Mutations in a minibinder against a bacterial Cys-tRNA deacylase

Let us begin with the surface the binder covered: a patch of helices, strand and loops where methionine, leucine and proline side chains lay among charged and polar groups. It belonged to the Cys-tRNA(Pro)/Cys-tRNA(Cys) deacylase of Bifidobacterium mongoliense, and facing it was a minibinder of 70 residues. All the structures and effects on binding that I describe were computed, and none was measured in a laboratory.

The target sequence was: MVYNRGMSKRKHHEPKTASTPATSQLTAAGIDFQVLEYEHDPDHMDQGYGIEAAARLGIDPKHVYKTLMADLGHERVIAVVPVDGHLDLKALAASVGAKKAVMADPATAQRESGYVLGGISPFGQRTRHRIVLDAGALDADRIVVSGGKRGFDVSLKPQDLIAVLDAVTAPLSTW

The starting binder was: EIEYIATNPEAAAALILEDGRYYVEWVDAYDDYSAVPVEIPDPDAEPKFFYEDGKLYLKVGDDLQEIRAQ

Backbone model:
């Protein structure tokens, strides 16, 4: 291998930006991902972080995914759904064999993910969670999720998310 | 730091005090996580959240305010 640092031939992608637990997990797994950065506006937190991300990046909201935590009572799980979609909590519960799911509170979501609001990535979570990816993601070549801090996203193939996170896919979104 | 509460299956909220400023952190199934600064007119009154028709409200004493994207 003539690749240095080593690096290089067929490809060794090294991120040029700050490392997060999410990018560390993706790098360690050998995933081809791109870092997308934008300047986050902390003074205007009135529209939710996912919609801000889509607007700032100039990306169709259908391809930008929010990472939401739900509570099953005995377990918390992660749903990854389009930022412009409505999470179907009944479908989420069914996808993991549960009777009921409710939204987990933001403080629990930050604590168990190890991230701050607006920067919750499905990758590199502090506590292991089952991940359910909206099945519509499989219709796209690449999707965008948080990279683990505000203004810092990653673009990757949905199949790579599934493989790395052992994710379930299910139709989680309504419109 | 002040405490939280869930309001129904589709929404959850917490009132947070950080660096002398109050914020409401919340999420629902229709949107993403949000954090919105709020004014608390009486810090001694117990805050209560209400979630109705996709809108989040915060009541503090006799003061009622809608928490919304702006």

In the starting model, the binder's Tyr33 nestled among the target's Leu68, Pro106, Ala109, Leu117 and Ile120. Binder Val27 rested on target Met103, while binder Pro9 and Ala29 formed backbone hydrogen bonds with target Met103 and Leu87, respectively. Each variant was made from the best design so far and compared with it.

Asp32Tyr, in the binder's fourth strand, was predicted to make it bind the target worse. The aspartate had leaned on target Lys66 and hydrogen bonded to the backbone of target Gly50. With tyrosine, the binder could not be placed reliably, so I can only infer that a small acid suited the neighbouring lysine better than a bulky neutral ring.

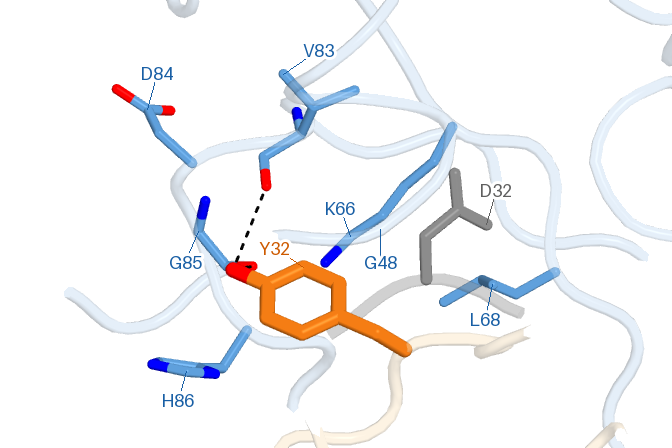
Asp32Tyr is shown with the old side chain in gray, the new one in orange, and target residues including Lys66, Leu68 and His86 in blue. In every panel, a dashed line is a polar contact in that particular model; the description keeps to bonds found in a majority of the models.

With Tyr30Asn, in a binder loop, what we got was essentially no shift in predicted binding. Both side chains lay against target His86. The binder moved, gaining contacts through its Ile2 and Tyr4 while giving up the backbone bonds of its Pro9 and Ala29. Those changes may have cancelled out, and the tyrosine stayed.

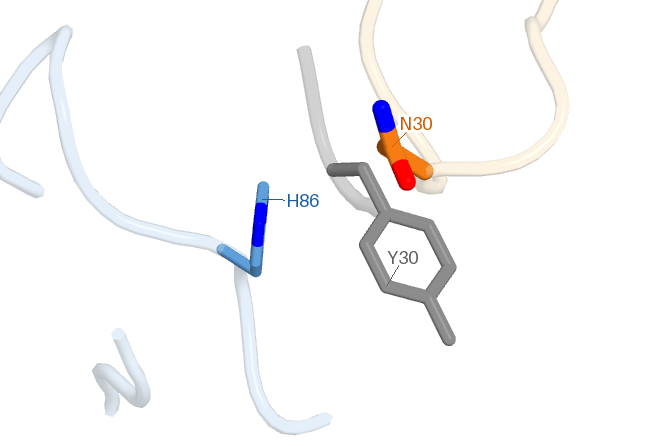
Tyr30Asn is shown beside target His86.

For Glu25Asp, in the third strand, modelled binding deteriorated. Glutamate had stretched across target Pro106 and Leu117, whereas the aspartate variant had no dependable placement. Aspartate keeps the charge but is a carbon shorter, which probably left less chain to cover those nonpolar residues.

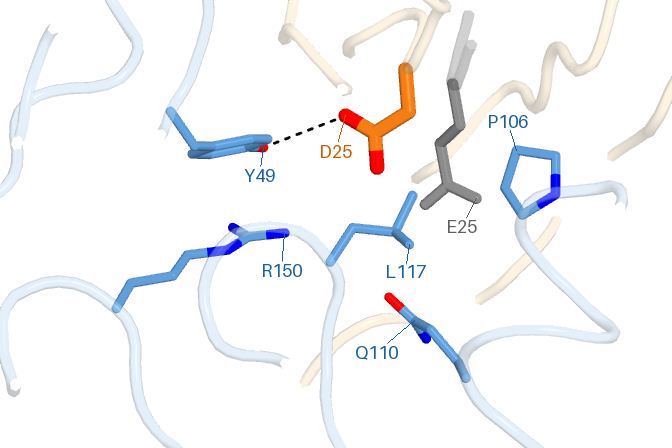
Glu25Asp is shown with target Pro106, Gln110 and Leu117.

Glu25Gln came out, in the prediction, as probably tighter than the best design so far. Glutamine kept the contacts with target Pro106 and Leu117 and added a hydrogen bond to target Gln110. Elsewhere, binder Val27 reached target Leu117, although binder Asp32 let go of target Lys66 and Gly50. Together with the aspartate result, this suggested a site that favored glutamate's length with a neutral amide at the tip. The mutation was carried forward.

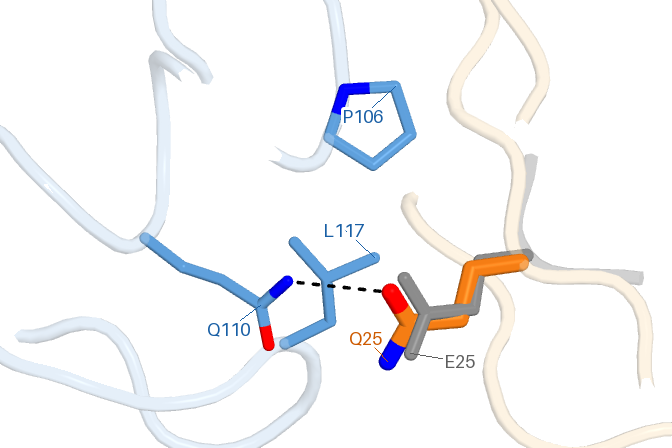
Glu25Gln is shown with target Pro106, Gln110 and Leu117.

The computed interaction of the Ala69Val variant lost strength. Alanine, in the binder's tail, had only brushed target Met45, and valine found no lasting partner. The binder shifted, separating its Ile5 from target Asp105 and its Val27 from target Leu117, though it gained other contacts. So faint an original contact did little to explain the decline.

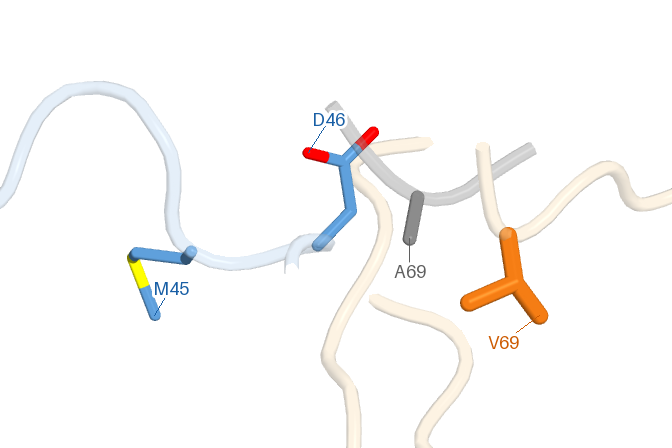
Ala69Val is shown near target Met45 and Asp46.

For Gln70Leu, at the binder's C terminus, the direction of predicted binding was downward. Glutamine had grazed target Pro42, Asp43, Met45 and Asp46. Leucine held on to none of them, and the binder again moved. Perhaps a polar residue was more at home beside that acidic loop.

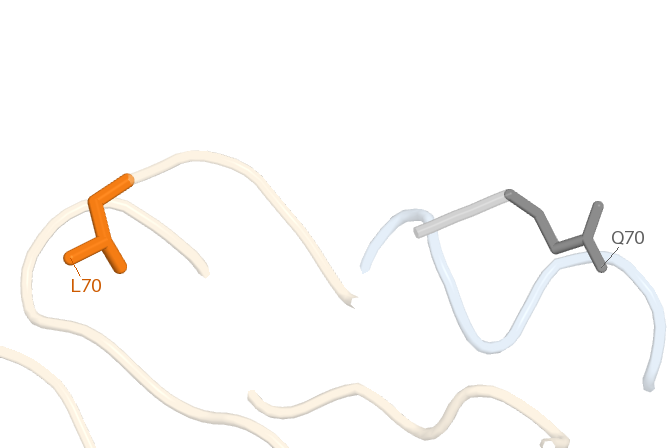
Gln70Leu is shown with the old binder laid onto the new pose and no target residue close enough to draw.

Trp26Tyr made the binder bind far worse, according to the model. In the third strand, tryptophan had made only glancing contact with target Pro106 and Leu117, and tyrosine still skimmed Pro106. Binder Val27 and Tyr30 lost contacts while binder Asp32 and Tyr33 gained some. The larger ring may have supported the binder's own fold, but the interface alone did not account for so large a drop.

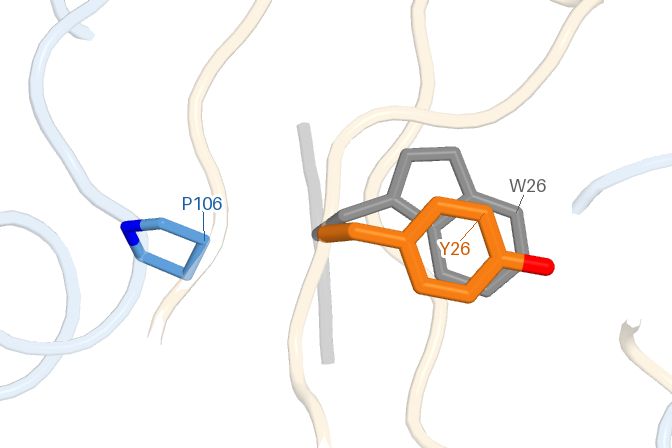
Trp26Tyr is shown beside target Pro106.

Introducing Ala12Tyr, in the second strand, gave about the same predicted binding. Alanine had touched target Asp105, and tyrosine spread onto target Met103 and Pro106 as well. But the binder repositioned, its Pro9 losing the bond to target Met103 and its Gln25 leaving target Pro106. The added coverage apparently only made up for what was lost, and alanine stayed.

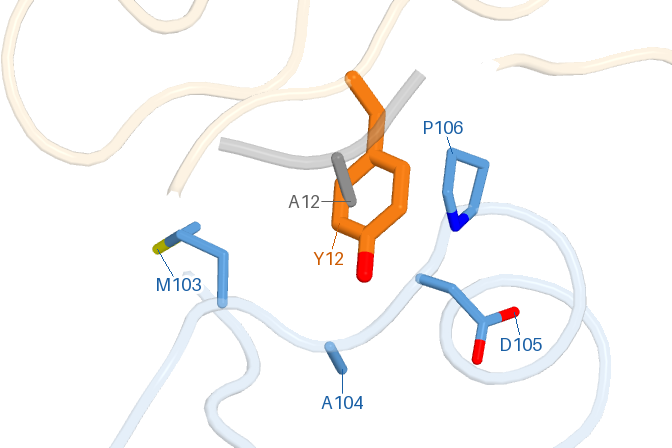
Ala12Tyr is shown with target Met103, Ala104, Asp105 and Pro106.

With Ala12Ser, computed binding deteriorated sharply. Where alanine had set its methyl group against target Asp105, serine gave no trustworthy arrangement of the complex. One possibility is that a hydroxyl on so short a side chain was shielded from water without finding a partner, though there were no reliable contacts to check this against.

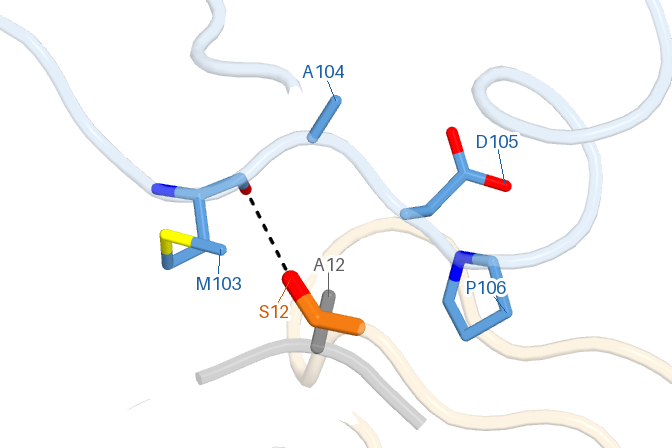
Ala12Ser is shown with target Met103 through Pro106.

Asp31Asn, in the fourth strand, was predicted to be tighter than the best design so far. Aspartate had sat against target Gly48 and hydrogen bonded to the backbone of target Tyr49 and Gly50, while asparagine merely brushed target Lys66 and Leu68. However, binder Asp32 regained target Lys66, binder Tyr33 settled onto target Leu68, and binder Pro9 met target Val102, even as binder Gln25 lost its hydrogen bond. Removing one of two adjacent negative charges may have let the strand seat better. This mutation joined Glu25Gln.

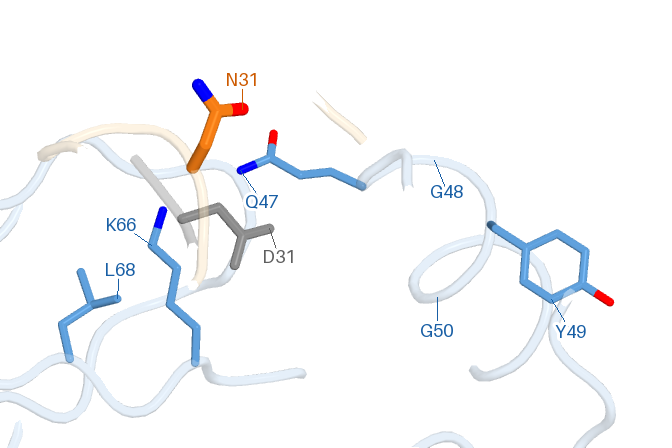
Asp31Asn is shown with target Gly48, Tyr49, Gly50, Lys66 and Leu68.

The modelled interaction of the Asn8Ser variant lost strength against that design. Asparagine, in the first strand, had no consistent contact with the target, and serine only just reached target Val102. Farther away, binder Tyr33 lost its contact with target Met69 and its bond to the backbone of target Ala104, so the cost may have been indirect. The mutation was set aside.

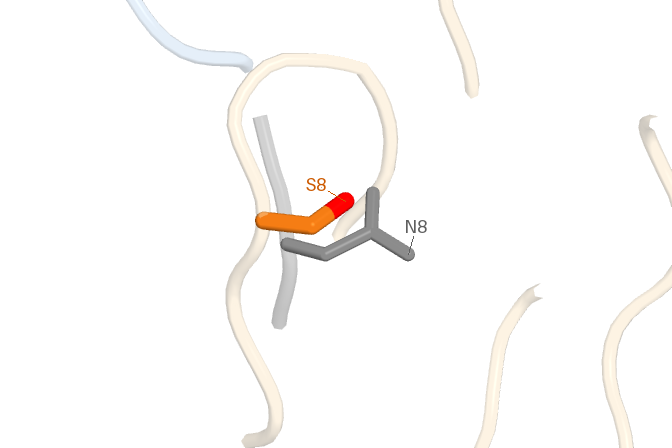
Asn8Ser is shown with no target residue close enough to draw.

For Ala11Asp, predicted binding went steeply downward. This loop alanine had lightly touched target Met103, and aspartate kept no stable contact. Binder Pro9 also came off target Val102, and binder Tyr33 off target Met69. A charge was plausibly unwelcome beside the methionine, or it may have altered the shape of the loop.

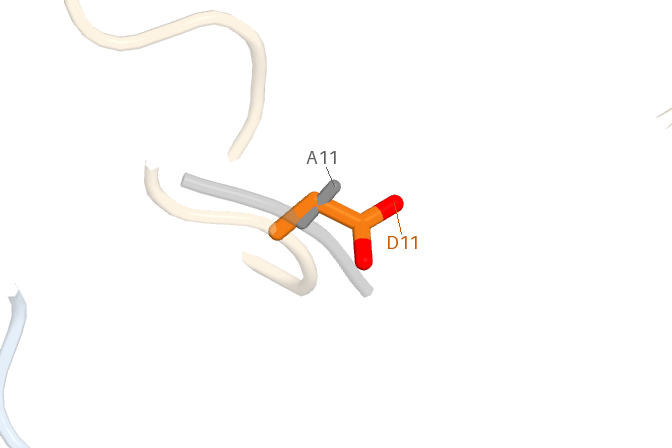
Ala11Asp is shown with the old binder laid onto the new pose and no target residue near enough to draw.

Glu10Asp, in the same loop, was expected to make the binder bind far worse. Glutamate had skimmed target His86, Leu89 and Met103. The shorter aspartate reached only the latter two, and binder Tyr33 again slipped from target Met69. Since the charge was unchanged, reach or loop geometry may have mattered, but these small differences left the size of the effect unexplained.

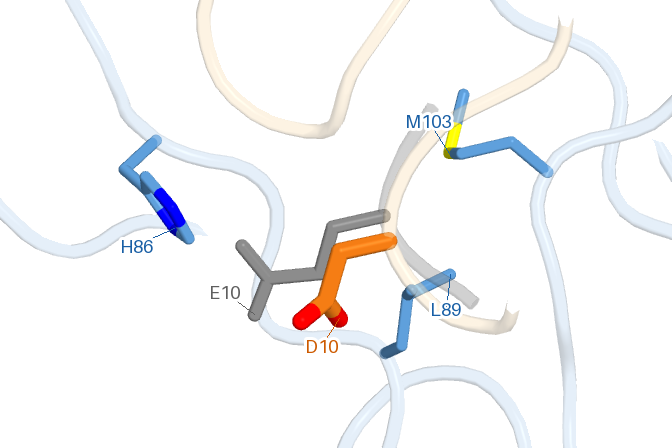
Glu10Asp is shown with target His86, Leu89 and Met103.

With Ala12Lys, what we got was an improvement in predicted binding. Lysine kept alanine's contact with target Asp105, lay along target Met103 and hydrogen bonded to that methionine's backbone. The binder shifted, trading the backbone bonds of its Pro9 and Ala29 for a hold through its first strand: binder Ile2 met target Val116, and binder Tyr4 touched target Ala107 and bonded to target Gln110. A long, flexible chain ending in an amine could supply both packing and a hydrogen bond, and its charge may have suited the nearby aspartate. Lysine was carried forward.

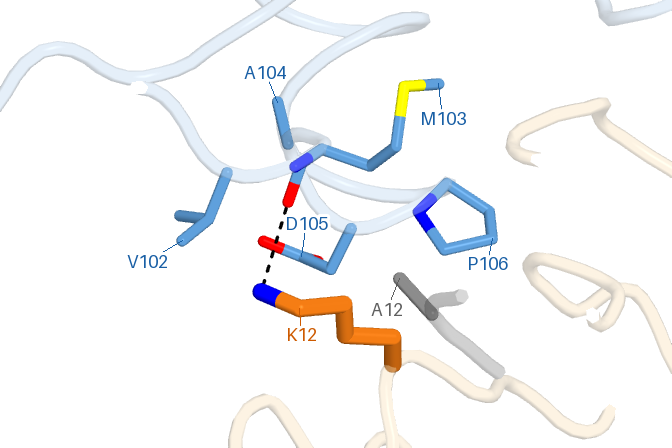
Ala12Lys is shown with target Val102 through Pro106.

When Asn8Ser was made in this lysine-bearing design, computed binding improved over the best design so far. Neither side chain held a steady contact with the target, and no contacts changed elsewhere, so the interface offered no explanation. You will recall that the same mutation had ranked worse earlier. Its effect seemed to depend on the residue at binder position 12, or on the pose that came with it. This time serine was kept.

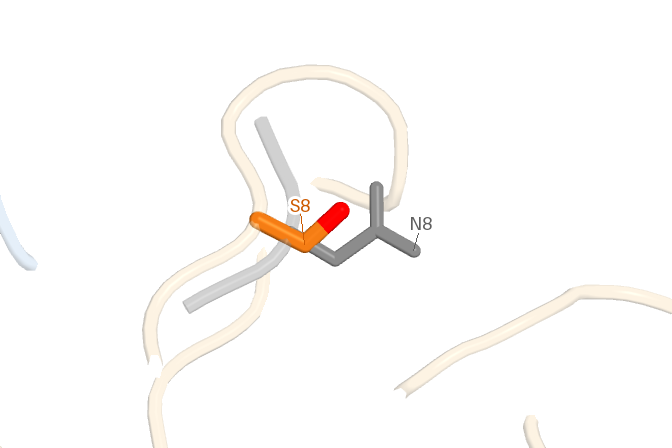
Asn8Ser is shown without target residues, none being near enough to draw.

Lys12Val came out as probably looser in the model. Valine touched target Met103, Asp105 and Pro106, but its side chain could not replace lysine's hydrogen bond. The binder recovered the backbone bonds of its Pro9 and Ala29 and surrendered the contacts its Ile2 and Tyr4 had gained. Nonpolar packing alone was apparently not enough to hold the newer pose.

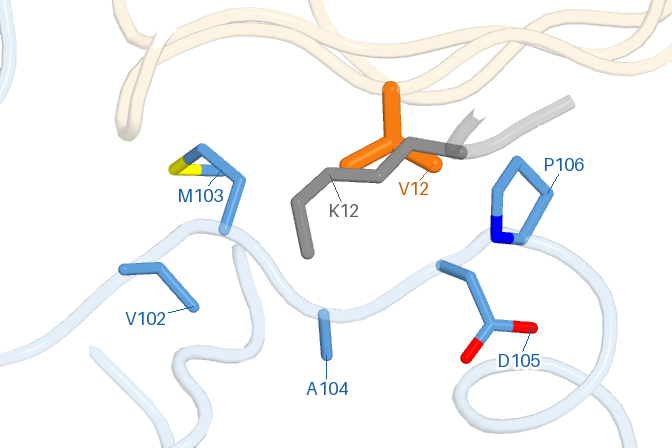
Lys12Val is shown with target Val102 through Pro106.

The predicted interaction of the Lys12Trp variant lost a great deal of strength. Tryptophan preserved a hydrogen bond to the backbone of target Met103, but it lay against target Ala104, Asp105 and Pro106 instead of along the methionine. The binder moved, taking its Ile2 off target Val116 and its Gln25 off target Pro106, and breaking the bond from its Tyr4 to target Gln110. So the backbone bond alone did not suffice either, and I would infer that lysine's slender shape or its charge also counted.

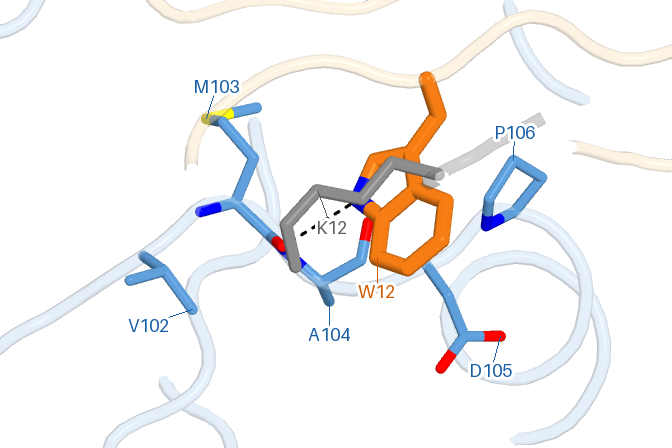
Lys12Trp is shown with target Val102 through Pro106.

The best design overall was therefore Asn8Ser/Ala12Lys/Glu25Gln/Asp31Asn. It ranked far above the start in predicted binding, and its interface was modelled with confidence.

Its sequence was: EIEYIATSPEAKAALILEDGRYYVQWVDAYNDYSAVPVEIPDPDAEPKFFYEDGKLYLKVGDDLQEIRAQ

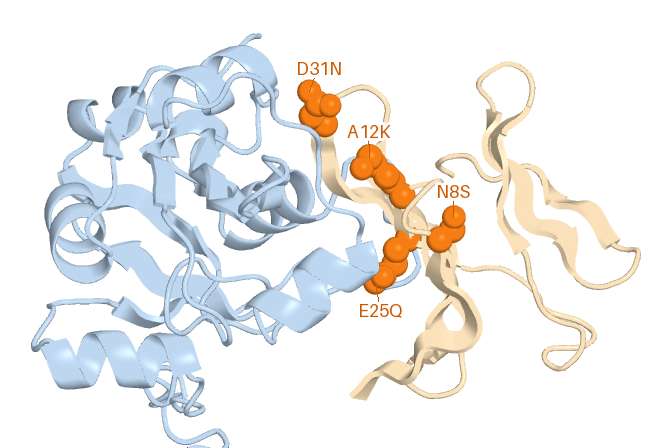
The whole final complex is shown with the target in pale blue, the binder in pale orange and the side chains that differ from the start as orange spheres.

So what did this target want from a binder? In the final model, binder Tyr33 filled a largely nonpolar site formed by target Leu68, Met103, Ala104, Pro106, Ala109 and Leu117, and bonded to the backbone of target Met69 and Ala104. Binder Val27 covered target Met103, binder Ile2 and Tyr4 extended the interface, and binder Glu18 and Arg21 formed salt bridges with target Arg150 and Asp43, respectively. None of those binder positions was mutated, so their importance rested on the structure alone.

Among the binder positions that were varied, the predictions favored a long, flexible lysine at 12, beside target Met103 and Asp105, and a glutamine at 25, spanning target Pro106 and Leu117 to reach Gln110. They favored a neutral asparagine at 31, which ended up against target Leu89 and Met103 and bonded to the backbone of target Leu87, and an aspartate at 32, paired with target Lys66. Position 30 accepted either tyrosine or asparagine, and serine at 8 helped only once Lys12 was present.

The predictions argued against shortening the glutamates at binder positions 10 and 25, placing an acid at 11 or a tyrosine at 32, and using serine, valine or tryptophan at 12. They also favored keeping Trp26 and leaving the tail no more hydrophobic than it began, even though those binder residues had hardly met the target at all.